# Reading a Nanobody Interface on 3-Hydroxyisobutyrate Dehydrogenase

The surface covered by this nanobody was a largely hydrophobic patch of β-strands, bordered by helices and an extended loop. It belonged to 3-hydroxyisobutyrate dehydrogenase from Enterobacteriaceae, an oxidoreductase with an NAD(P)-binding Rossmann-fold domain. All structures here were modeled, so every effect on binding is a prediction, not a measurement.

Target sequence: MATIAFLGLGQMGSPMANNLLQKGHSLQVFDVNTQAVDALVTQGATAAQTPAEAAASAEFIITMLPNGDIVRQVLLGEKGVCETVSSDALVIDMSDYSSLTDRCINTGITRKGINMMDAPWAERQ

Starting nanobody: EVQLVESGGGLVQPGGSLTLSCAASGSISSFKFLAWYRQAPGKKRELVAGIIGSDITLYMDSVKGRFTISRDNAKNSVYLQMNSLRAEDTAVYYCAAMRGIRRGADYWGQGTLVTVSS

Folding the sequences together gives this model.
């Protein structure tokens, strides 16, 4: 059983987060949409007030966000994931964008020594 | 350096089953993400199933309940059990292994062809 931070509870993110909860994983969830967060808390998730709070003590951080600007803000912005994430944790961006080709994201992740990968549902060429 | 070799592809009728295997030339216990991707002719490669860490499994919606991903660290192998196969599952299937320690640390197999046809 692993502690997972799940950031992004939209149409694709909420069902995935719920499946992980149903399998008994511990989830710390964040989204600006409080109705989406409340639905997952009802299913046993822990609400986080910021991306940094969600990432604290998490072994895996999954981001499922609408675009690269939001991924950058969630990871590197104020109260972002990179403020609290452990060097042993893995950030997995499952958004439909190639976040690691973004110069700002790549530079910020590299400077902070953060372990990250992209795993989009459709491989970009 | 790790090499990945897929096997188990072939021709199968709709409703049939196949088990894909991915053998690694070295230990897979350090990889944080193990996955099967597929690519149908003229389409982009897509994630079919993945394992995050030891037991966090993820599936694309169209294969959920039909496919099962698993790993065996002792055999340095990753498996994909495919049941209730459909014509739309026809593709080259690729095994992938990632440690997530910067770009360029990903390993991919050469692929195994699965054809679902009468």
């Amino acid at each position: 059983m692993a502690t997972i931070a799940f950031l992004g509870l939209g149409q694709m993110g909420s069902p995935m987060a719920n499946n992980l909860l149903q399998k008994g994983h511990s989830l710390q969830v964040f989204d600006v949409n409080t109705q989406a967060v409340d639905a997952l808390v009802t299913q046993g998730a822990t609400a986080a007030q910021t991306p940094a709070e969600a990432a604290a003590s998490a072994e895996f951080i999954i981001t499922m966000l609408p675009n690269g600007d939001i991924v950058r803000q969630v990871l590197l912005g104020e109260k972002g994931v990179c403020e609290t994430v452990s060097s042993d944790a893995l950030v997995i961006d499952m958004s439909d964008y190639s976040s690691l080709t973004d110069r700002c994201i790549n530079t910020g992740i590299t400077r902070k020594g953060i372990n990250m990968m992209d795993a989009p549902w459709a491989e970009r060429q | 350096e790790v090499q990945l070799v897929e096997s188990g592809g072939g021709l199968v009728q709709p409703g049939g089953s196949l088990t894909l295997s991915c053998a690694a030339s070295g230990s897979i216990s350090s990889f944080k993400f193990l996955a099967w991707y597929r690519q149908a002719p003229g389409k982009k490669r897509e994630l079919v199933a993945g394992i995050i860490g030891s037991d966090i499994t993820l599936y694309m919606d169209s294969v959920k309940g039909r496919f099962t991903i698993s790993r065996d660290n002792a055999k340095n192998s990753v498996y994909l059990q495919m049941n209730s196969l459909r014509a739309e599952d026809t593709a080259v299937y690729y095994c992938a292994a990632m440690r997530g320690i910067r770009r360029g640390a990903d390993y991919w197999g050469q692929g195994t062809l699965v054809t679902v046809s009468s």

Numbering runs sequentially along each chain and follows no antibody scheme. At the start, the binder's CDR2 lay against target strand residues Ile4, Phe60 and Ile92 and helix residues Met16 and Leu20. CDR1 and CDR3 met the target around Met117, while the framework formed backbone hydrogen bonds with target Trp121 and Glu123. Each round changed the incumbent, the best design so far, and was judged against it. All changes were to the binder.

## Round 1: Gly100→Val + Ile101→Arg + Asp106→Ser

In CDR3, Gly100 only grazed the target, Ile101 made a backbone hydrogen bond to target Asn115, and Asp106 had no steady contact. My read on these changes: probably a gain in predicted affinity. The variant became the incumbent.

Val100 packed against target Asn115, Arg101 paired its backbone with that of target Met116, and Ser106 found no partner. A closer fit along this stretch may have helped, though no single change could take the credit.

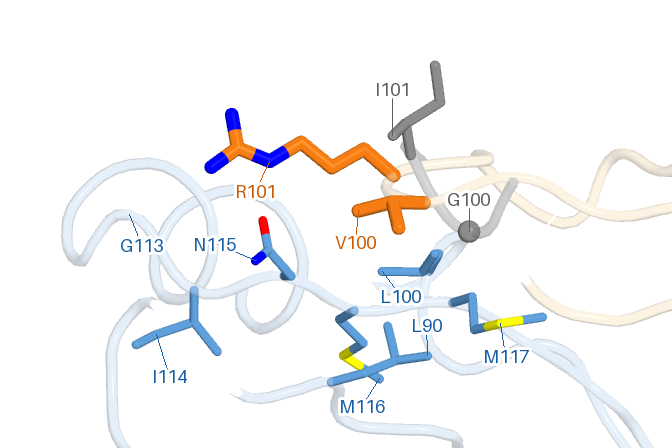
Gly100→Val and Ile101→Arg near target Asn115 and Met116, with the old binder laid onto the new pose, old side chains gray, new ones orange and target residues blue. These views use one predicted model apiece and draw its polar contacts as dashes; the text counts only contacts that most of the models share.

## Round 2: Ile56→Ser

Ile56 in CDR2 rested on target Ile4 and Phe60. Against the target, Ile56→Ser made for a far worse predicted binder, and the incumbent stayed.

Ser56 hydrogen-bonded to target His25, and the pose shifted. A small polar side chain was probably a poor cover for this hydrophobic patch, even with a new hydrogen bond.

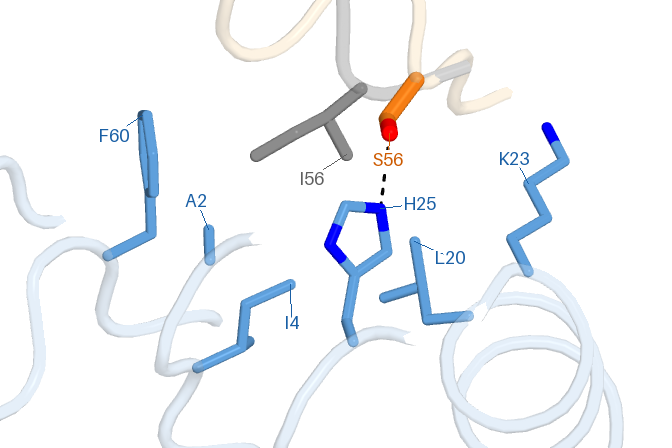
Ile56→Ser beside target Ile4, His25 and Phe60.

## Round 3: Ile56→Val + Met98→Trp + Arg103→Asp

Ile56 touched target Ile4 and Phe60. In CDR3, Met98 lay on target Ala119 and Pro120, while Arg103 had no steady partner. With these changes, predicted binding came out about equal to the incumbent's, and none was kept.

Val56 retained only Phe60. Trp98 spread over target Met117, Asp118 and Ala119 and hydrogen-bonded to the Asp118 backbone. A loss in one loop may have offset a gain in the other, or each change may have mattered little.

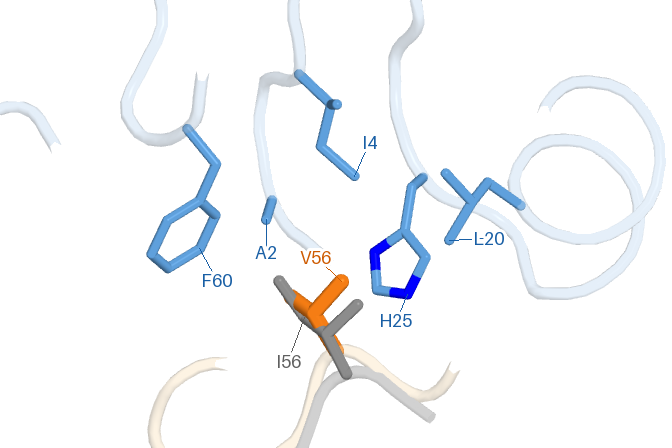
Ile56→Val beside target Ile4 and Phe60.

## Round 4: Ile52→Leu + Val100→Thr

Ile52 in CDR2 sat on target Phe60 and Ile92, and Val100 on target Asn115. This pair earned a flag as probably tighter than the incumbent in the model, and both changes were carried forward.

Leu52 also reached target Ile62, while Thr100 packed against target Met116. Leucine branches farther from the backbone than isoleucine, which may have suited the sheet, but its effect was not isolated.

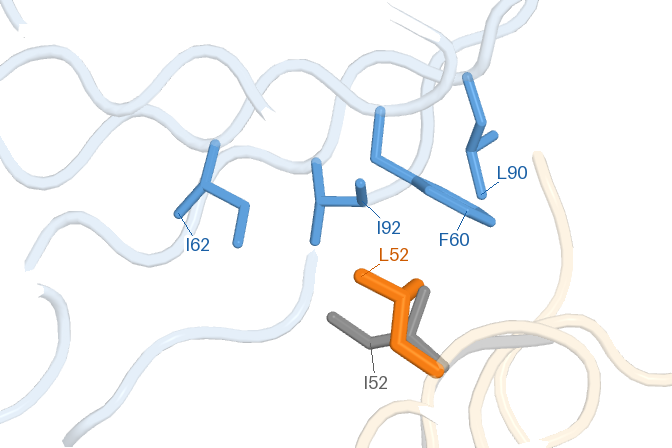
Ile52→Leu among target Phe60, Ile62 and Ile92.

## Round 5: Leu52→Pro + Ile56→Thr

Leu52 covered target Phe60, Ile62 and Ile92, and Ile56 covered target Ala2, Ile4 and Phe60. Applied to the incumbent, the pair was predicted to disfavor binding and was dropped.

Pro52 lost Ile62, although binder Leu58 picked it up while leaving target Met16. Thr56 kept only Phe60. Thinner hydrophobic cover was a plausible cause, and proline may also have constrained the backbone.

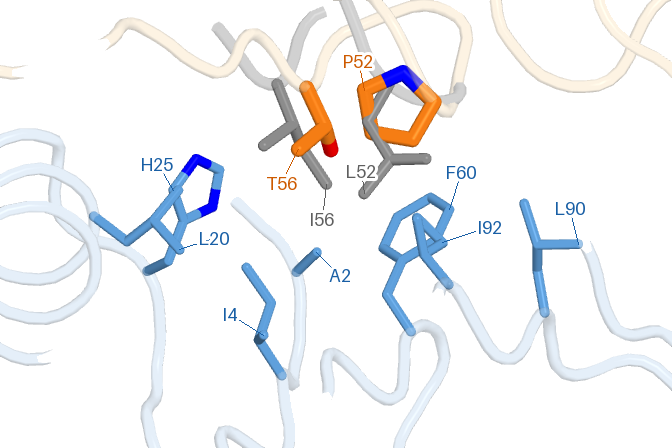
Leu52→Pro and Ile56→Thr near target Ile4, Phe60 and Ile92.

## Round 6: Arg101→Ser

Arg101 now formed a salt bridge with target Asp118 and hydrogen bonds to target Asn106 and the target Ser99 backbone. It also held target Met116 through packing and backbone pairing. The serine variant behaved as a compromised binder in the model and was set aside.

Ser101 merely brushed Met116, and binder Thr100 lost its packing there too. Losing the side-chain network together with the backbone bond probably loosened CDR3.

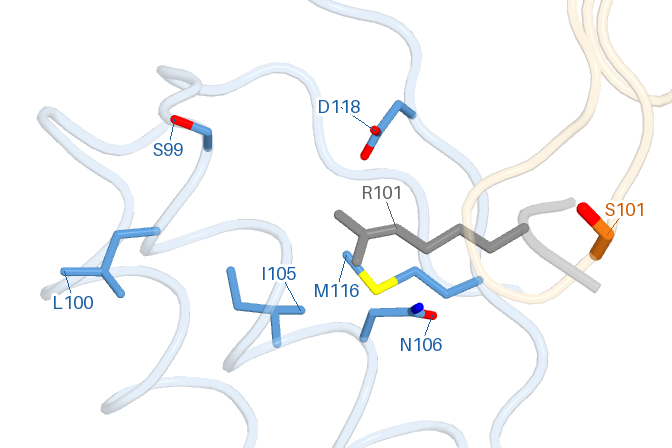
Arg101→Ser near target Asn106, Met116 and Asp118.

## Round 7: Arg101→Tyr + Arg102→Leu

Arg101 held that same network, whereas its neighbor Arg102 hardly reached target Asn115. My read on this pair: probably a large loss in predicted affinity. The incumbent remained.

Tyr101 made no steady contact, and Leu102 settled on target Val91 and Met116. The pose shifted, and framework Tyr37 and Arg45 lost their hydrogen bonds to target Pro120 and Glu123. Rearranging CDR3 apparently disturbed the wider interface.

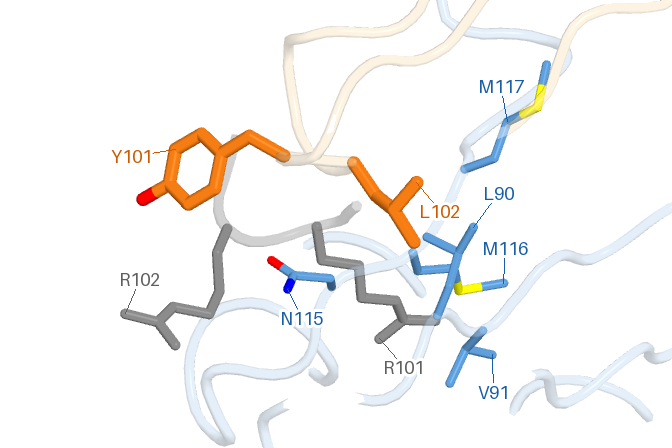
Arg101→Tyr and Arg102→Leu near target Val91, Asn115 and Met116, with the old binder laid onto the new pose.

## Round 8: Thr100→Gly

Thr100 leaned on target Met116. Against the target, Thr100→Gly made for a much worse predicted binder, so threonine stayed.

Gly100 only skimmed target Met116 and Met117. Next door, binder Arg101 lost its Met116 packing and its salt bridge to target Asp118. Glycine is flexible and offers little packing surface, so a side chain here probably helped position its neighbor.

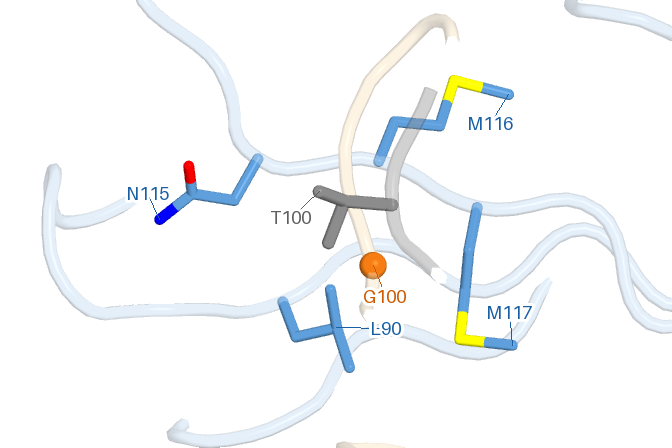
Thr100→Gly beside target Asn115, Met116 and Met117.

## Round 9: Tyr59→Trp + Arg101→Gly

Tyr59 in CDR2 made only glancing contact with target Met16, Asn19 and Lys23, while Arg101 engaged target Ser99, Asn106, Met116 and Asp118. With both changes, computed binding came out about level with the incumbent, which was retained.

Trp59 packed against Asn19 and Lys23. Gly101 lacked the arginine's side-chain contacts but, unlike serine, kept the backbone bond to Met116. That bond, the new helix packing, or both may have made up the difference.

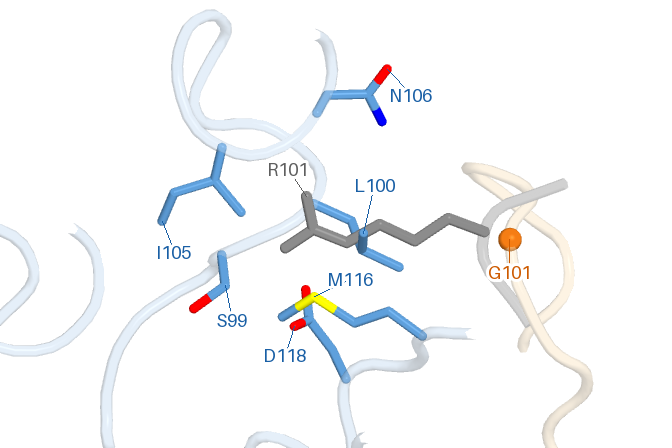
Arg101→Gly near target Asn106, Met116 and Asp118.

## Round 10: Thr100→Leu

Thr100 had target Met116 as its packing partner. Thr100→Leu was flagged as probably tighter in the prediction, and this variant became the incumbent.

Leu100 lay across target Asn115 and Met116. Binder Arg102 gained a hydrogen bond to Asn115 and Met98 reached target Ala119, although Ile56 left target Ala2. The larger nonpolar side chain probably seated CDR3 more fully, consistent with the glycine result.

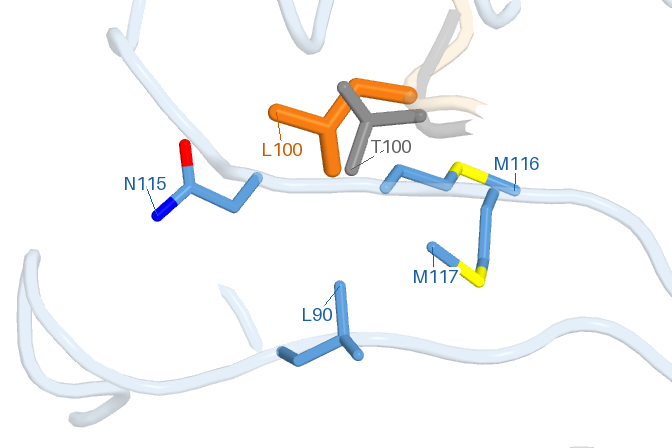
Thr100→Leu beside target Leu90, Asn115 and Met116.

## Round 11: Thr57→Arg

Thr57 in CDR2 hydrogen-bonded to target Lys23. Applied to the incumbent, Thr57→Arg was predicted to be binding-neutral and was not adopted.

Arg57 gave up the bond and only brushed target Asn19 and Leu20. The bond was apparently worth little, perhaps because water could satisfy the lysine equally well.

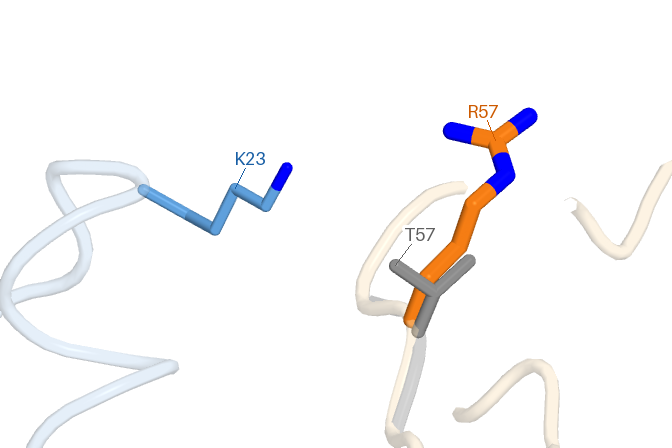
Thr57→Arg beside target Lys23.

## Round 12: Leu58→Tyr + Arg101→Asn

Leu58 in CDR2 nestled among target Met16, Leu20 and Met94. Arg101 now hydrogen-bonded to target Tyr97 and Asn106 while still holding Met116 and Asp118. The variant behaved as a severely compromised binder in the prediction and was discarded.

It could not be placed reliably on the target, so no new contacts could be read. Tyrosine may have crowded the leucine's site, and asparagine cannot form a salt bridge, but both explanations remained guesses.

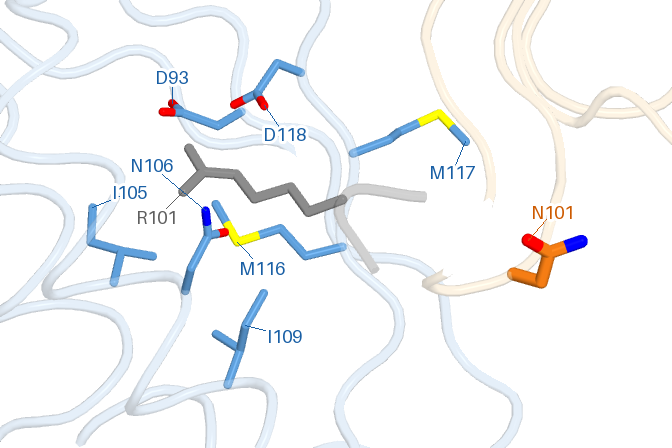
Arg101→Asn near target Asn106, Met116 and Asp118, with the variant laid onto the earlier design's pose.

## Round 13: Phe33→Val

Phe33 in CDR1 touched target Ile92, Met117 and Ala119. My read on Phe33→Val: probably no real difference in predicted affinity. Phenylalanine stayed.

Val33 kept Ile92 and Met117, and binder Leu100 gained contact with Met117. A smaller hydrophobic residue seemed sufficient here.

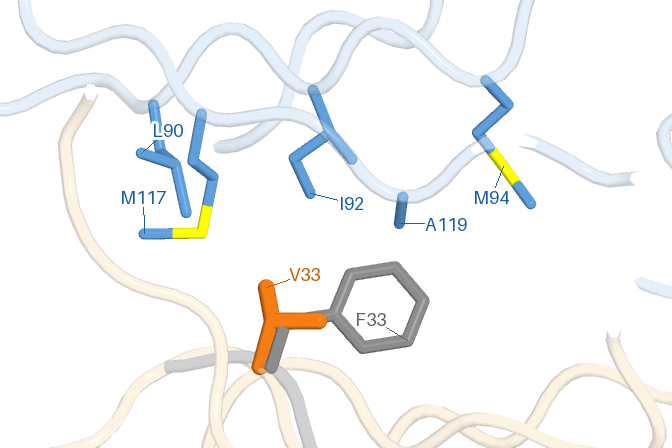
Phe33→Val among target Ile92, Met117 and Ala119.

## Round 14: Arg99→Tyr

Arg99 in CDR3 scarcely met target Met116 and Met117. Against the target, Arg99→Tyr made for a worse predicted binder and was dropped.

Tyr99 only grazed Met117, so the contacts did not explain the loss. An effect on loop shape was one possibility.

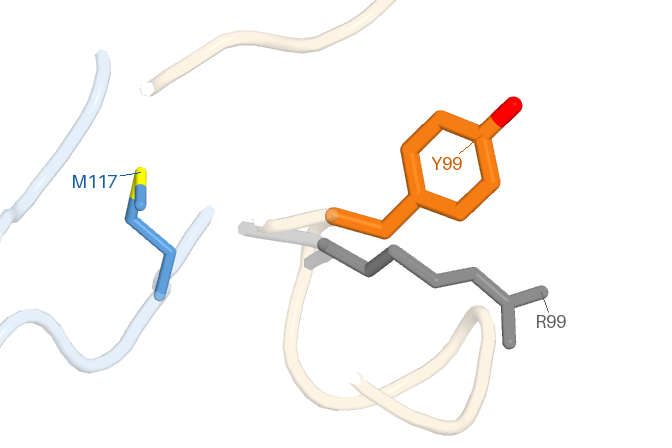
Arg99→Tyr near target Met117.

## Round 15: Ile56→Leu + Thr57→Glu

Ile56 rested on target Ile4 and Phe60, and Thr57 bonded to target Lys23. With this pair, predicted binding came out about the same, and the incumbent stood.

Leu56 kept both hydrophobic partners and added target His25, while Glu57 lost the lysine bond. Elsewhere, binder Leu52 gained packing while Leu58 and Leu100 lost some. The result fitted the idea that position 56 needed hydrophobic character more than an exact shape, and that position 57 was tolerant.

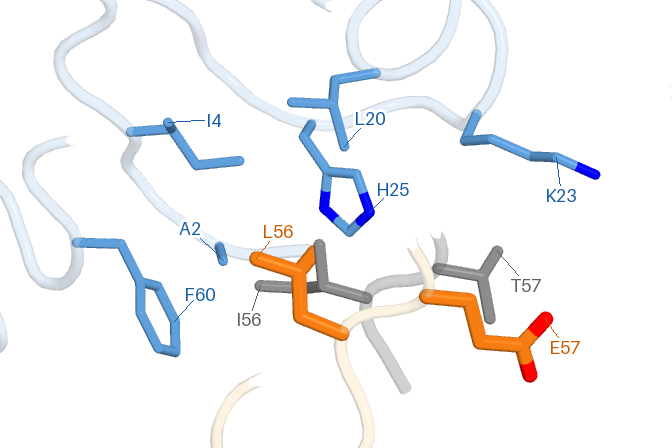
Ile56→Leu and Thr57→Glu near target Ile4, Lys23, His25 and Phe60.

## Round 16: Lys32→Asn

Lys32 in CDR1 lay against target Leu90. Lys32→Asn was flagged as probably indistinguishable from the incumbent in computed binding, and it was not kept.

Asn32 touched target Leu90 and Met117, while binder Ile56 regained target Ala2 and Leu100 lost target Met116. The lysine's charge seemed dispensable.

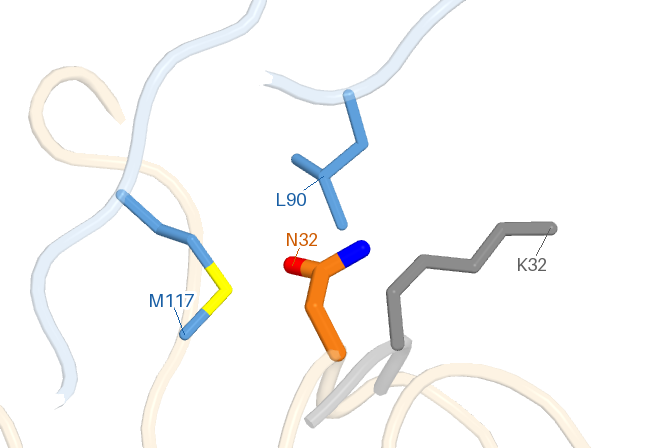
Lys32→Asn beside target Leu90 and Met117.

## Round 17: Asp55→Glu + Leu100→Ala

Asp55 in CDR2 lightly touched target Met1 and His25, and Leu100 covered target Asn115 and Met116. Applied to the incumbent, the pair disfavored predicted binding and was set aside.

Glu55 packed against Met1 and His25 and bonded to the Met1 backbone. Ala100 kept both partners, but binder Arg101 lost its Met116 packing and its salt bridge to target Asp118. The echo of round 8 suggested that the small residue at 100 was responsible, although Glu55 was never tested alone.

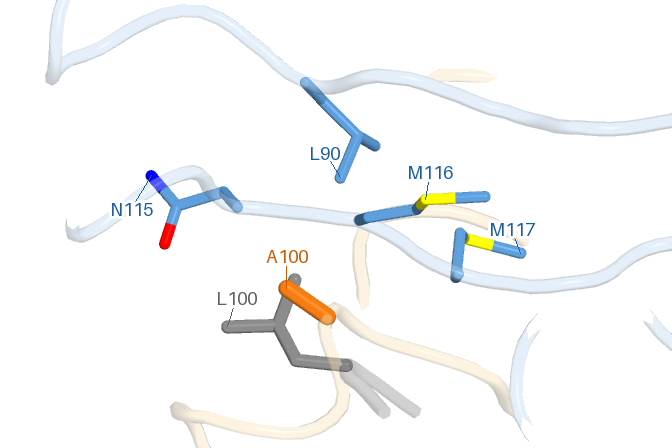
Leu100→Ala beside target Asn115 and Met116.

## What this target wants from a binder

The best design overall was the incumbent from round 10, which carried Ile52→Leu + Gly100→Leu + Ile101→Arg + Asp106→Ser relative to the start. It was predicted to bind far better than the starting nanobody, and its interface was modeled with confidence.

Final nanobody: EVQLVESGGGLVQPGGSLTLSCAASGSISSFKFLAWYRQAPGKKRELVAGILGSDITLYMDSVKGRFTISRDNAKNSVYLQMNSLRAEDTAVYYCAAMRLRRRGASYWGQGTLVTVSS

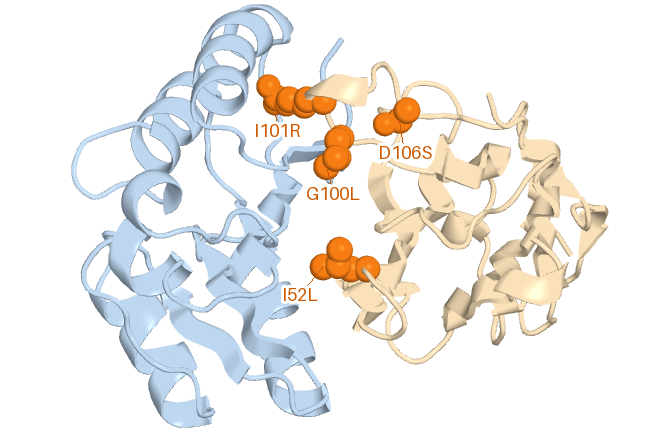
The final complex, with the target pale blue, the binder pale orange and side chains that differ from the start as orange spheres.

The predictions favored aliphatic side chains in CDR2: Leu52 on target Phe60 and Ile92, Ile56 on target Ile4 and Phe60, and Leu58 among target Met16, Leu20 and Met94. In CDR3 they favored leucine at 100, over target Asn115 and Met116, beside an arginine at 101 that paired with the Met116 backbone and formed a salt bridge with target Asp118. Glycine at 101 was tolerated in the company of Trp59. Framework Tyr37, Arg45 and Leu47 held the target loop from Pro120 to Glu123, and framework Lys44 paired with target Asp96, though none of these was varied. Binder positions 32, 33 and 57 accepted the substitutions tried.

The predictions argued against serine at binder position 56 or 101, glycine at 100 and tyrosine at 99. Pro52, Thr56, Tyr58, Ala100, Tyr101, Asn101 and Leu102 were also suspect, but appeared only in combinations. Overall, the models favored a binder that kept the hydrophobic sheet covered and held CDR3 against target Met116.